User: What is the starting design, and how does it sit?

Target, a Bacteroidota ferric uptake regulation protein: MNNKNELEPTKILNSYLEEKGLRKTQERYLILDEIYKKNDHFDIESLYQLIIKKQKISKATIYNTIDILIELKLIKKHSFLNKTLYEKSFQKKQHNHLICNDCDKVLEFCDPRIQNIINSIESSMNFVVAEHSLNFYGKCNDPKKCKKI

Starting antibody Fv: VH: QVQLVQSGAEVKKPGSSVKVSCKASGGTFSYDWYSWVRQAPGQGLEWMGGIIAKDGTINYAQKFQGRVTITADESTSTAYMELSSLRSEDTAVYYCARFTFGIYDYDLGTVSSSIIWGQGTTVTVSS VL: QSALTQPASVSASPGQSITISCTGTSSDVGNLDFLSWYQQHPGKAPKLLIFDVSYRPSGVSHRFSGSKSGNTASLTISGLQAEDEADYYCASIDGNLKTVFGTGTKVTVL

Folding the sequences together gives this model.
């Protein structure tokens, strides 16, 4: 982007690498860029397959970079039943999920009222909430939307 | 498909009240947030308040507190807004709107969110 | 409750891109995920373009995009077309479901 909306995640990563004296490798920026092009959750294997089409890379490099991005709160890790998924999280605070026990379908939902619950907890418990995870496990009410049907 | 159909236009005298209805077809009426928004001629959108019928959540904009009453009837899937002590500056188009908060289906790659507006009800306040 | 601040008008030629700003505070923009954009043609009800800052509902052209930085949300219209001439409003929704609309922006296609 020319004058505005320069990718702030890239600036955050760059500042972190400078601060920690870590190398600014092309691979790390490619990983970040590929993640931020996605509109949905991803796993490590799917990300790996996308990146190796463009550049040789090890899964170890991907995992190391993912750990950095989690620390920077640029992505969020979710452990659902039998799989681990990631999603971009810059400027988005809510990551709430419905998970089908039968087919591992995952829906994400957002609701302003969840923030009200968080605020109430902070007040009543004298606690600062840095992040939350809200997952509901159940089954699809519409069989046509279930993955295994 | 959800549709919102509002009651017809009204002409009212200053000091009287108006009650506008908003009938929903389809969906889960009782759990959705139903807002009322007005727009005076040549002006912007102004939120008045809203209701969730099932859990009793009602909130009003400060400007209308004391003059607006918002209600809902689950049996007919109809929301109502009543504005009392009408003045000429209350002349406006009054909209109802239903809000459904965002849901993302990762398998279909679809994002659904629905804010459905009624057609608007023109209320004219003149002596 | 103060309305969110938008420019009164923005104009550009067909094919150009424009950006409409929507500025509030940390409590109504910066810290909320729930900001939407609406398009309104004369005599018609508003139409949803963007919800939750950057998400585009089905049926809305990919020429519309949304973003947020700090206390300012932005709607970008790329490839401006004559039918984009309309009024545009942002709105935020807080944890009590109270809504604040922006002041509105008239877009003129030259």

Reply: Heavy-chain CDR-H3 runs along the target's Lys105–Cys110 stretch, while light-chain loops meet target Gln91–Gln94 and Cys110–Arg113. Numbering is sequential along each chain. Structures and binding effects are all model predictions, untested by experiment.

User: Do heavy-chain p.Tyr104Arg and light-chain p.Phe34Ile strengthen the hold on the target?

Reply: Yes, predicted binding strengthens, making this the running best. Arg104 keeps tyrosine's packing and backbone hydrogen bond with target Glu108, whose charge may suit it. The smaller Ile34 retains target Cys110 and Pro112 but releases Gln94 and Asp111. Neither swap can take sole credit.

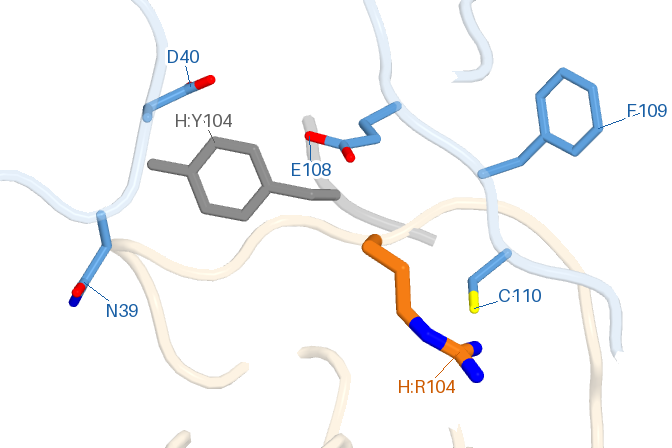
Heavy-chain p.Tyr104Arg near target Asp40 and Glu108, with the old side chain gray, the new orange and target residues blue. Here and below, any dashes link polar atoms that lie close in one sampled model; a bond that most other predictions lack is treated as absent in the text.

User: After heavy-chain p.Tyr106Ile and p.Ser112Tyr, with light-chain p.Ile34Thr and p.Tyr55Arg, is binding more or less avid?

Reply: More avid, the model suggests, so all are carried forward. Tyr106 had come to rest on target Asn39; Ile106 packs against His41, Val106 and Glu108, bonding backbone to backbone with Val106. Tyr112 reaches target Leu107 and Lys145, where serine made no steady contact. Thr34 keeps isoleucine's partners.

Arg55 trades packing on target Asn39 for a hydrogen bond to its backbone and a salt bridge with Glu108, despite the like charge of Lys92 nearby. Heavy-chain Arg104 and Asp107 gain bridges to target Asp40 and Lys83. Added packing and charge pairing plausibly both help.

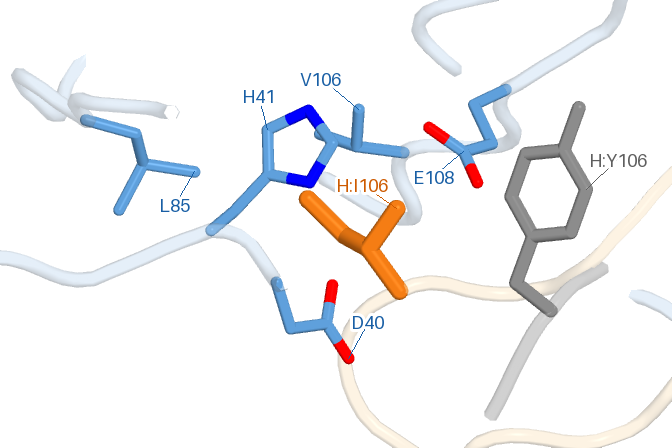
Heavy-chain p.Tyr106Ile near target His41, Val106 and Glu108, with the old binder overlaid.

User: Would heavy-chain p.Ile103Asn and p.Leu108Phe, with light-chain p.Asn31Tyr and p.Gly95Trp, improve on the running best?

Reply: No, a large predicted setback, with no reliable placement. Previously, Ile103 and Leu108 met target Leu107 and Ile149, Asn31 grazed Lys93 and Gln115, and Gly95's backbone bonded to Asn116. Lost hydrophobic contact or added bulk could be responsible.

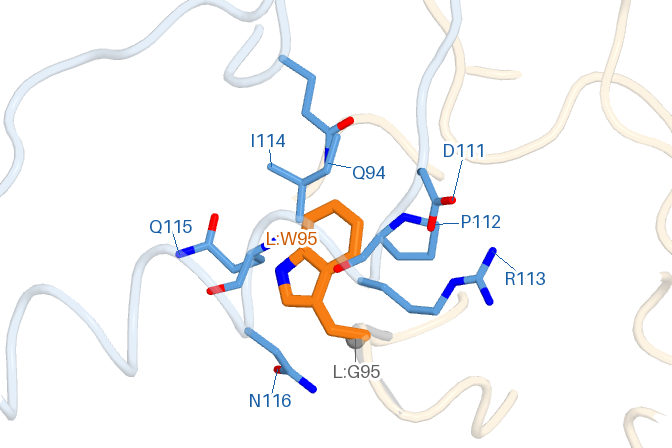
Light-chain p.Gly95Trp near target Gln115 and Asn116, overlaid on the earlier pose.

User: Do heavy-chain p.Ile103Tyr and p.Ser113Asn strengthen the hold?

Reply: No, predicted binding stays roughly level, and the running best stands. Tyr103 keeps isoleucine's contact with target Leu107 and adds Phe109, so a ring seems tolerated without evident benefit. Neither residue at heavy-chain 113 steadily engages the target.

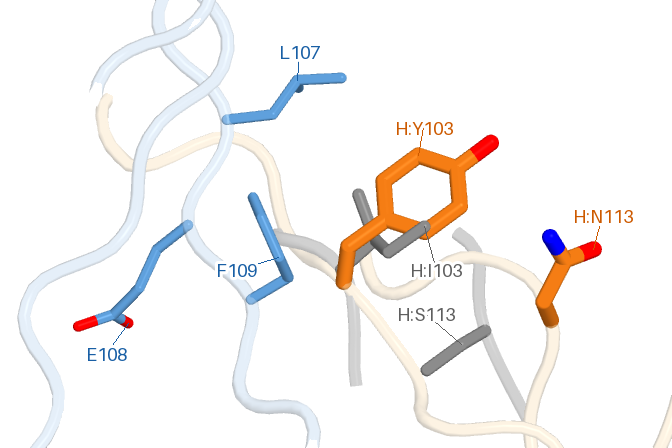
Heavy-chain p.Ile103Tyr and p.Ser113Asn with target Leu107 and Phe109.

User: After heavy-chain p.Leu108Ile and p.Tyr112Pro, is binding more or less avid?

Reply: Less avid, by prediction. Ile108 loses leucine's contact with target Ile149, and Pro112 loses tyrosine's with Leu107 and Lys145. Both replacements may lack the reach, and proline also constrains the loop.

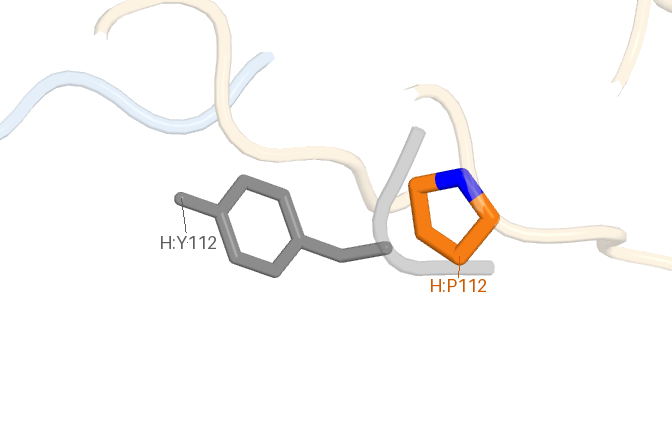
Heavy-chain p.Tyr112Pro with the old binder overlaid and no target residue close enough to draw.

User: Would heavy-chain p.Ile106Tyr and light-chain p.Thr34Phe improve the design?

Reply: No, the model predicts a major setback. Tyr106 keeps the backbone bond but trades packing on target Val106 and Glu108 for Leu85. Phe34 regains target Gln94 and Asp111, while light-chain Asp33 stops packing on Gln94. These restored rings may displace better contacts.

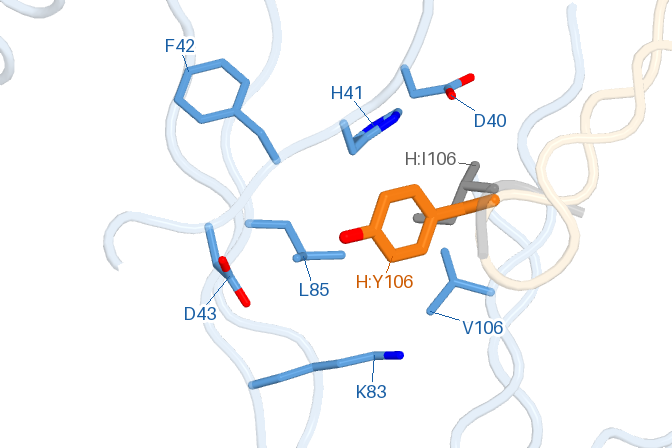
Heavy-chain p.Ile106Tyr near target His41, Leu85 and Val106.

User: Does heavy-chain p.Phe101Tyr, with light-chain p.Asn31Gly, p.Gly95Trp and p.Asn96Thr, strengthen the hold?

Reply: No, predicted binding is far weaker, and no trustworthy pose emerges. Phe101 had rested on target Pro112, Asn31 was peripheral, and Gly95 and Asn96 both bonded to target Asn116. Tryptophan again accompanies a lost pose, suggesting crowding without proving it.

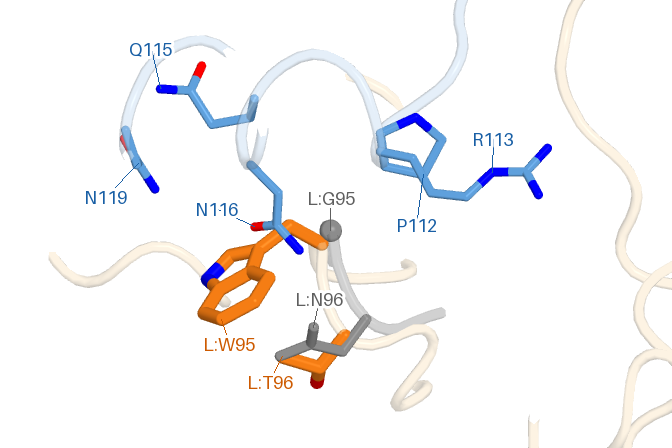
Light-chain p.Gly95Trp and p.Asn96Thr near target Asn116, overlaid on the earlier pose.

User: After heavy-chain p.Ile106Tyr and p.Asp107Trp, with light-chain p.Ile93Met and p.Leu97Glu, is binding more or less avid?

Reply: Much less avid, as modelled. Tyr106 again loses target Glu108. Trp107 spreads over target Lys83, Asp104, Lys105 and Ile149 but sacrifices the Lys83 salt bridge. Met93 only brushes target Pro112, where isoleucine packed, and Glu97 loses Arg113 despite its opposite charge. Tryptophan's broad contact apparently cannot compensate.

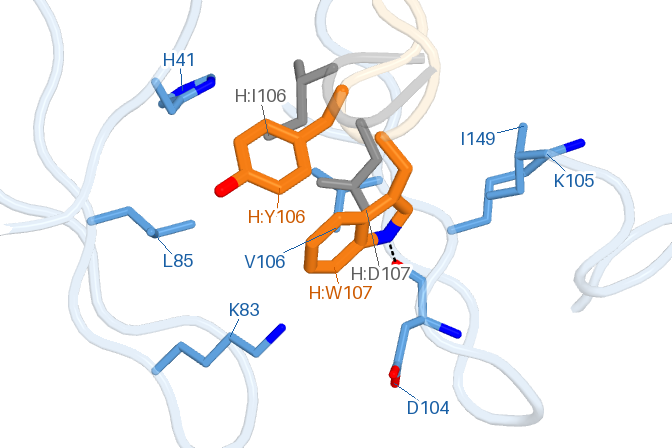
Heavy-chain p.Ile106Tyr and p.Asp107Trp near target His41, Lys83 and Lys105.

User: Would heavy-chain p.Asp105Phe, p.Leu108Gln and p.Tyr112Ala, with light-chain p.Leu97Asp, be an improvement?

Reply: No, a severe predicted setback, without a dependable pose. The swaps remove the charge that paired with target Lys105 and the side chains that packed against Ile149, Leu107, Lys145 and Arg113. Any of these losses could matter.

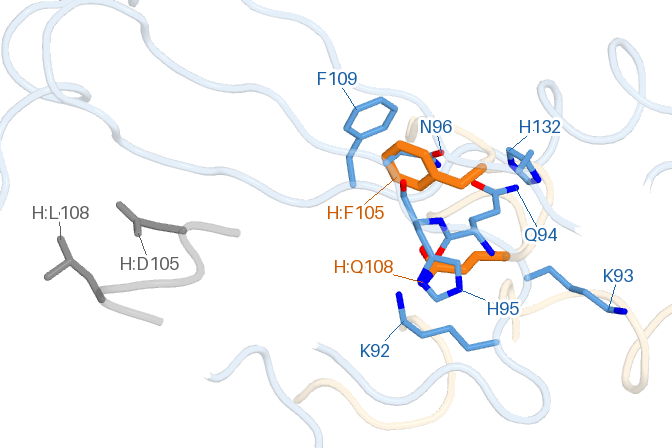
Heavy-chain p.Asp105Phe and p.Leu108Gln overlaid on the earlier pose, with target Lys92–Asn96, Phe109 and His132.

User: Do heavy-chain p.Tyr34Ile, p.Arg104Tyr, p.Ile106Tyr and p.Tyr112Lys strengthen the hold?

Reply: No, predicted binding weakens. Tyr104 keeps its backbone bond but cannot form arginine's salt bridges to target Asp40 and Glu108, a plausible cost. Tyr106 exchanges its backbone bond with target Val106 for a hydrogen bond to Lys83. Lys112 loses tyrosine's packing, and heavy-chain 34 has no steady contact either way.

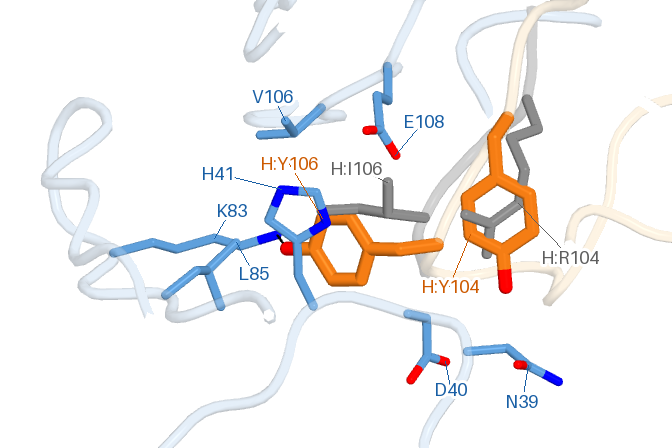
Heavy-chain p.Ile106Tyr and p.Arg104Tyr near target Asp40, Lys83 and Glu108.

User: After heavy-chain p.Gly102Leu, with light-chain p.Asn31Gln, p.Asp33Trp and p.Leu97Gln, is binding more or less avid?

Reply: Far less avid in the prediction, and the binder shifts. Trp33 packs only on target Lys93, losing aspartate's hydrogen bonds to the Lys93 and Gln94 backbone. Leu102 meets target Leu107, where glycine skimmed Glu108–Cys110, and both glutamines lose contact. Added bulk may force the move.

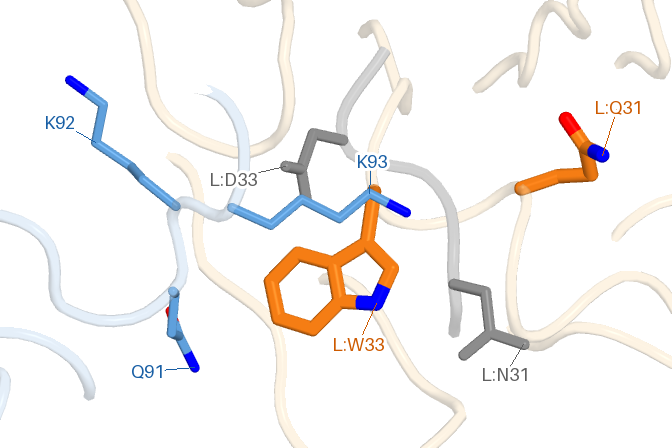
Light-chain p.Asp33Trp and p.Asn31Gln near target Gln91–Lys93, with the old binder overlaid.

User: Would heavy-chain p.Ile106Phe and light-chain p.Asn96Ser improve the design?

Reply: No, a large computed setback. Phe106 leaves isoleucine's site for target Lys105 and Leu107, losing the backbone bond, which suggests a ring fits poorly. The shorter Ser96 loses the hydrogen bond to target Asn116.

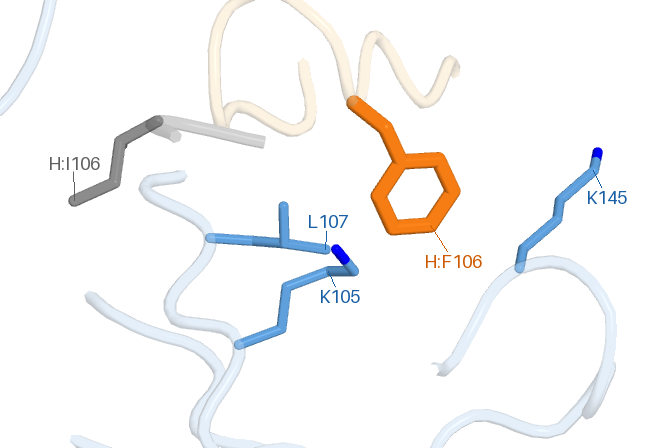
Heavy-chain p.Ile106Phe near target Lys105 and Leu107, with the old binder overlaid.

User: Does heavy-chain p.Ile106Gln, with light-chain p.Asp33Gln, p.Ser54Asn and p.Arg55Lys, strengthen the hold?

Reply: No, predicted binding falls sharply, and the placement is uncertain. Ile106's packing site receives a polar group, while the light-chain residues that bonded to target Lys93, Gln94, Asn39 and Glu108 all change. The cause cannot be singled out.

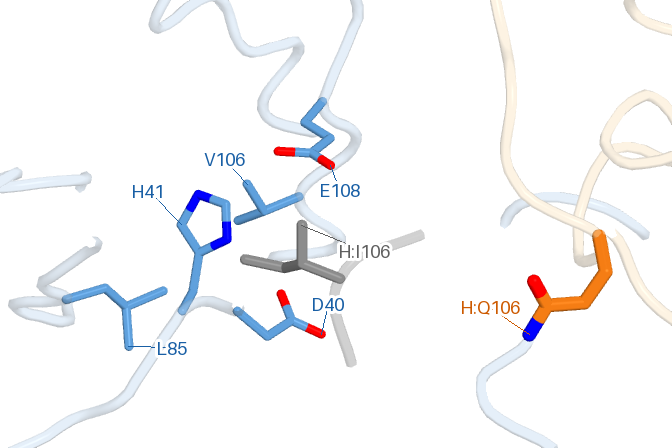
Heavy-chain p.Ile106Gln near target His41, Val106 and Glu108, overlaid on the earlier pose.

User: After heavy-chain p.Phe101Leu and p.Asp105Glu, with light-chain p.Thr34Pro and p.Ser54Asp, is binding more or less avid?

Reply: Much less avid, the model indicates. Glu105 keeps the charge yet loses the salt bridge to target Lys105, so length may matter. Leu101 moves from target Pro112 to Asp111, Pro34 loses Cys110, and Asp54 loses Asn39. Light-chain Asp33 also loses its hydrogen bonds, perhaps because the neighbouring proline reshapes the loop.

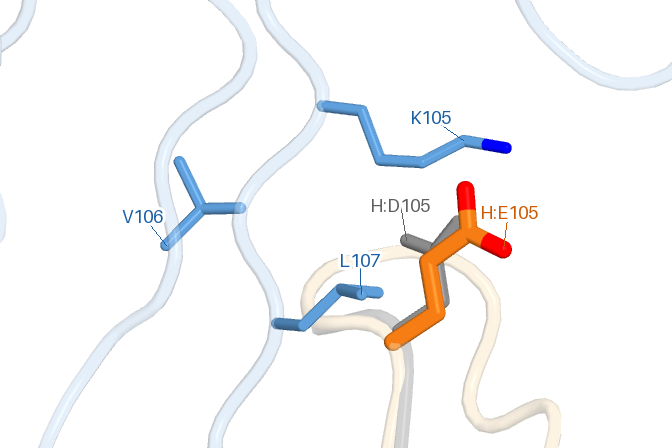
Heavy-chain p.Asp105Glu beside target Lys105 and Leu107.

User: Which design is best overall, and what does this target want?

Reply: The second trial's design, predicted to be far better than the start, with moderate confidence in its interface.

Final sequence: VH: QVQLVQSGAEVKKPGSSVKVSCKASGGTFSYDWYSWVRQAPGQGLEWMGGIIAKDGTINYAQKFQGRVTITADESTSTAYMELSSLRSEDTAVYYCARFTFGIRDIDLGTVYSSIIWGQGTTVTVSS VL: QSALTQPASVSASPGQSITISCTGTSSDVGNLDTLSWYQQHPGKAPKLLIFDVSRRPSGVSHRFSGSKSGNTASLTISGLQAEDEADYYCASIDGNLKTVFGTGTKVTVL

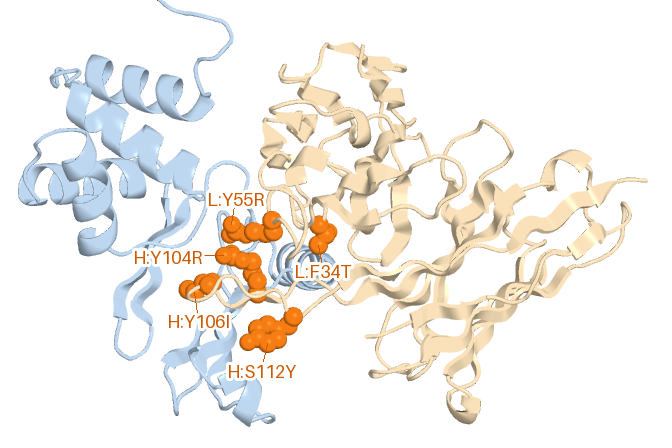
The final complex, target pale blue and binder pale orange, with changed side chains as orange spheres.

Since swaps came in groups, individual preferences are inferences. The predictions favor matched charges: heavy-chain Arg104 and light-chain Arg55 at the target's acidic Asp40/Glu108 patch, and heavy-chain Asp105 and Asp107 at target Lys105 and Lys83. For packing, they favor heavy-chain Ile106 against target Val106, Leu108 against Ile149, Tyr112 against Leu107, and Phe101 against Pro112, which also suits a small light-chain 34 such as threonine. Light-chain Asp33, Ser54, Gly95 and Asn96 supply hydrogen bonds, and Leu97 covers target Arg113.

They disfavor rings at heavy-chain 106, tryptophan at light-chain 33 or 95, polar residues at light-chain 97, and giving up salt bridges for broader packing.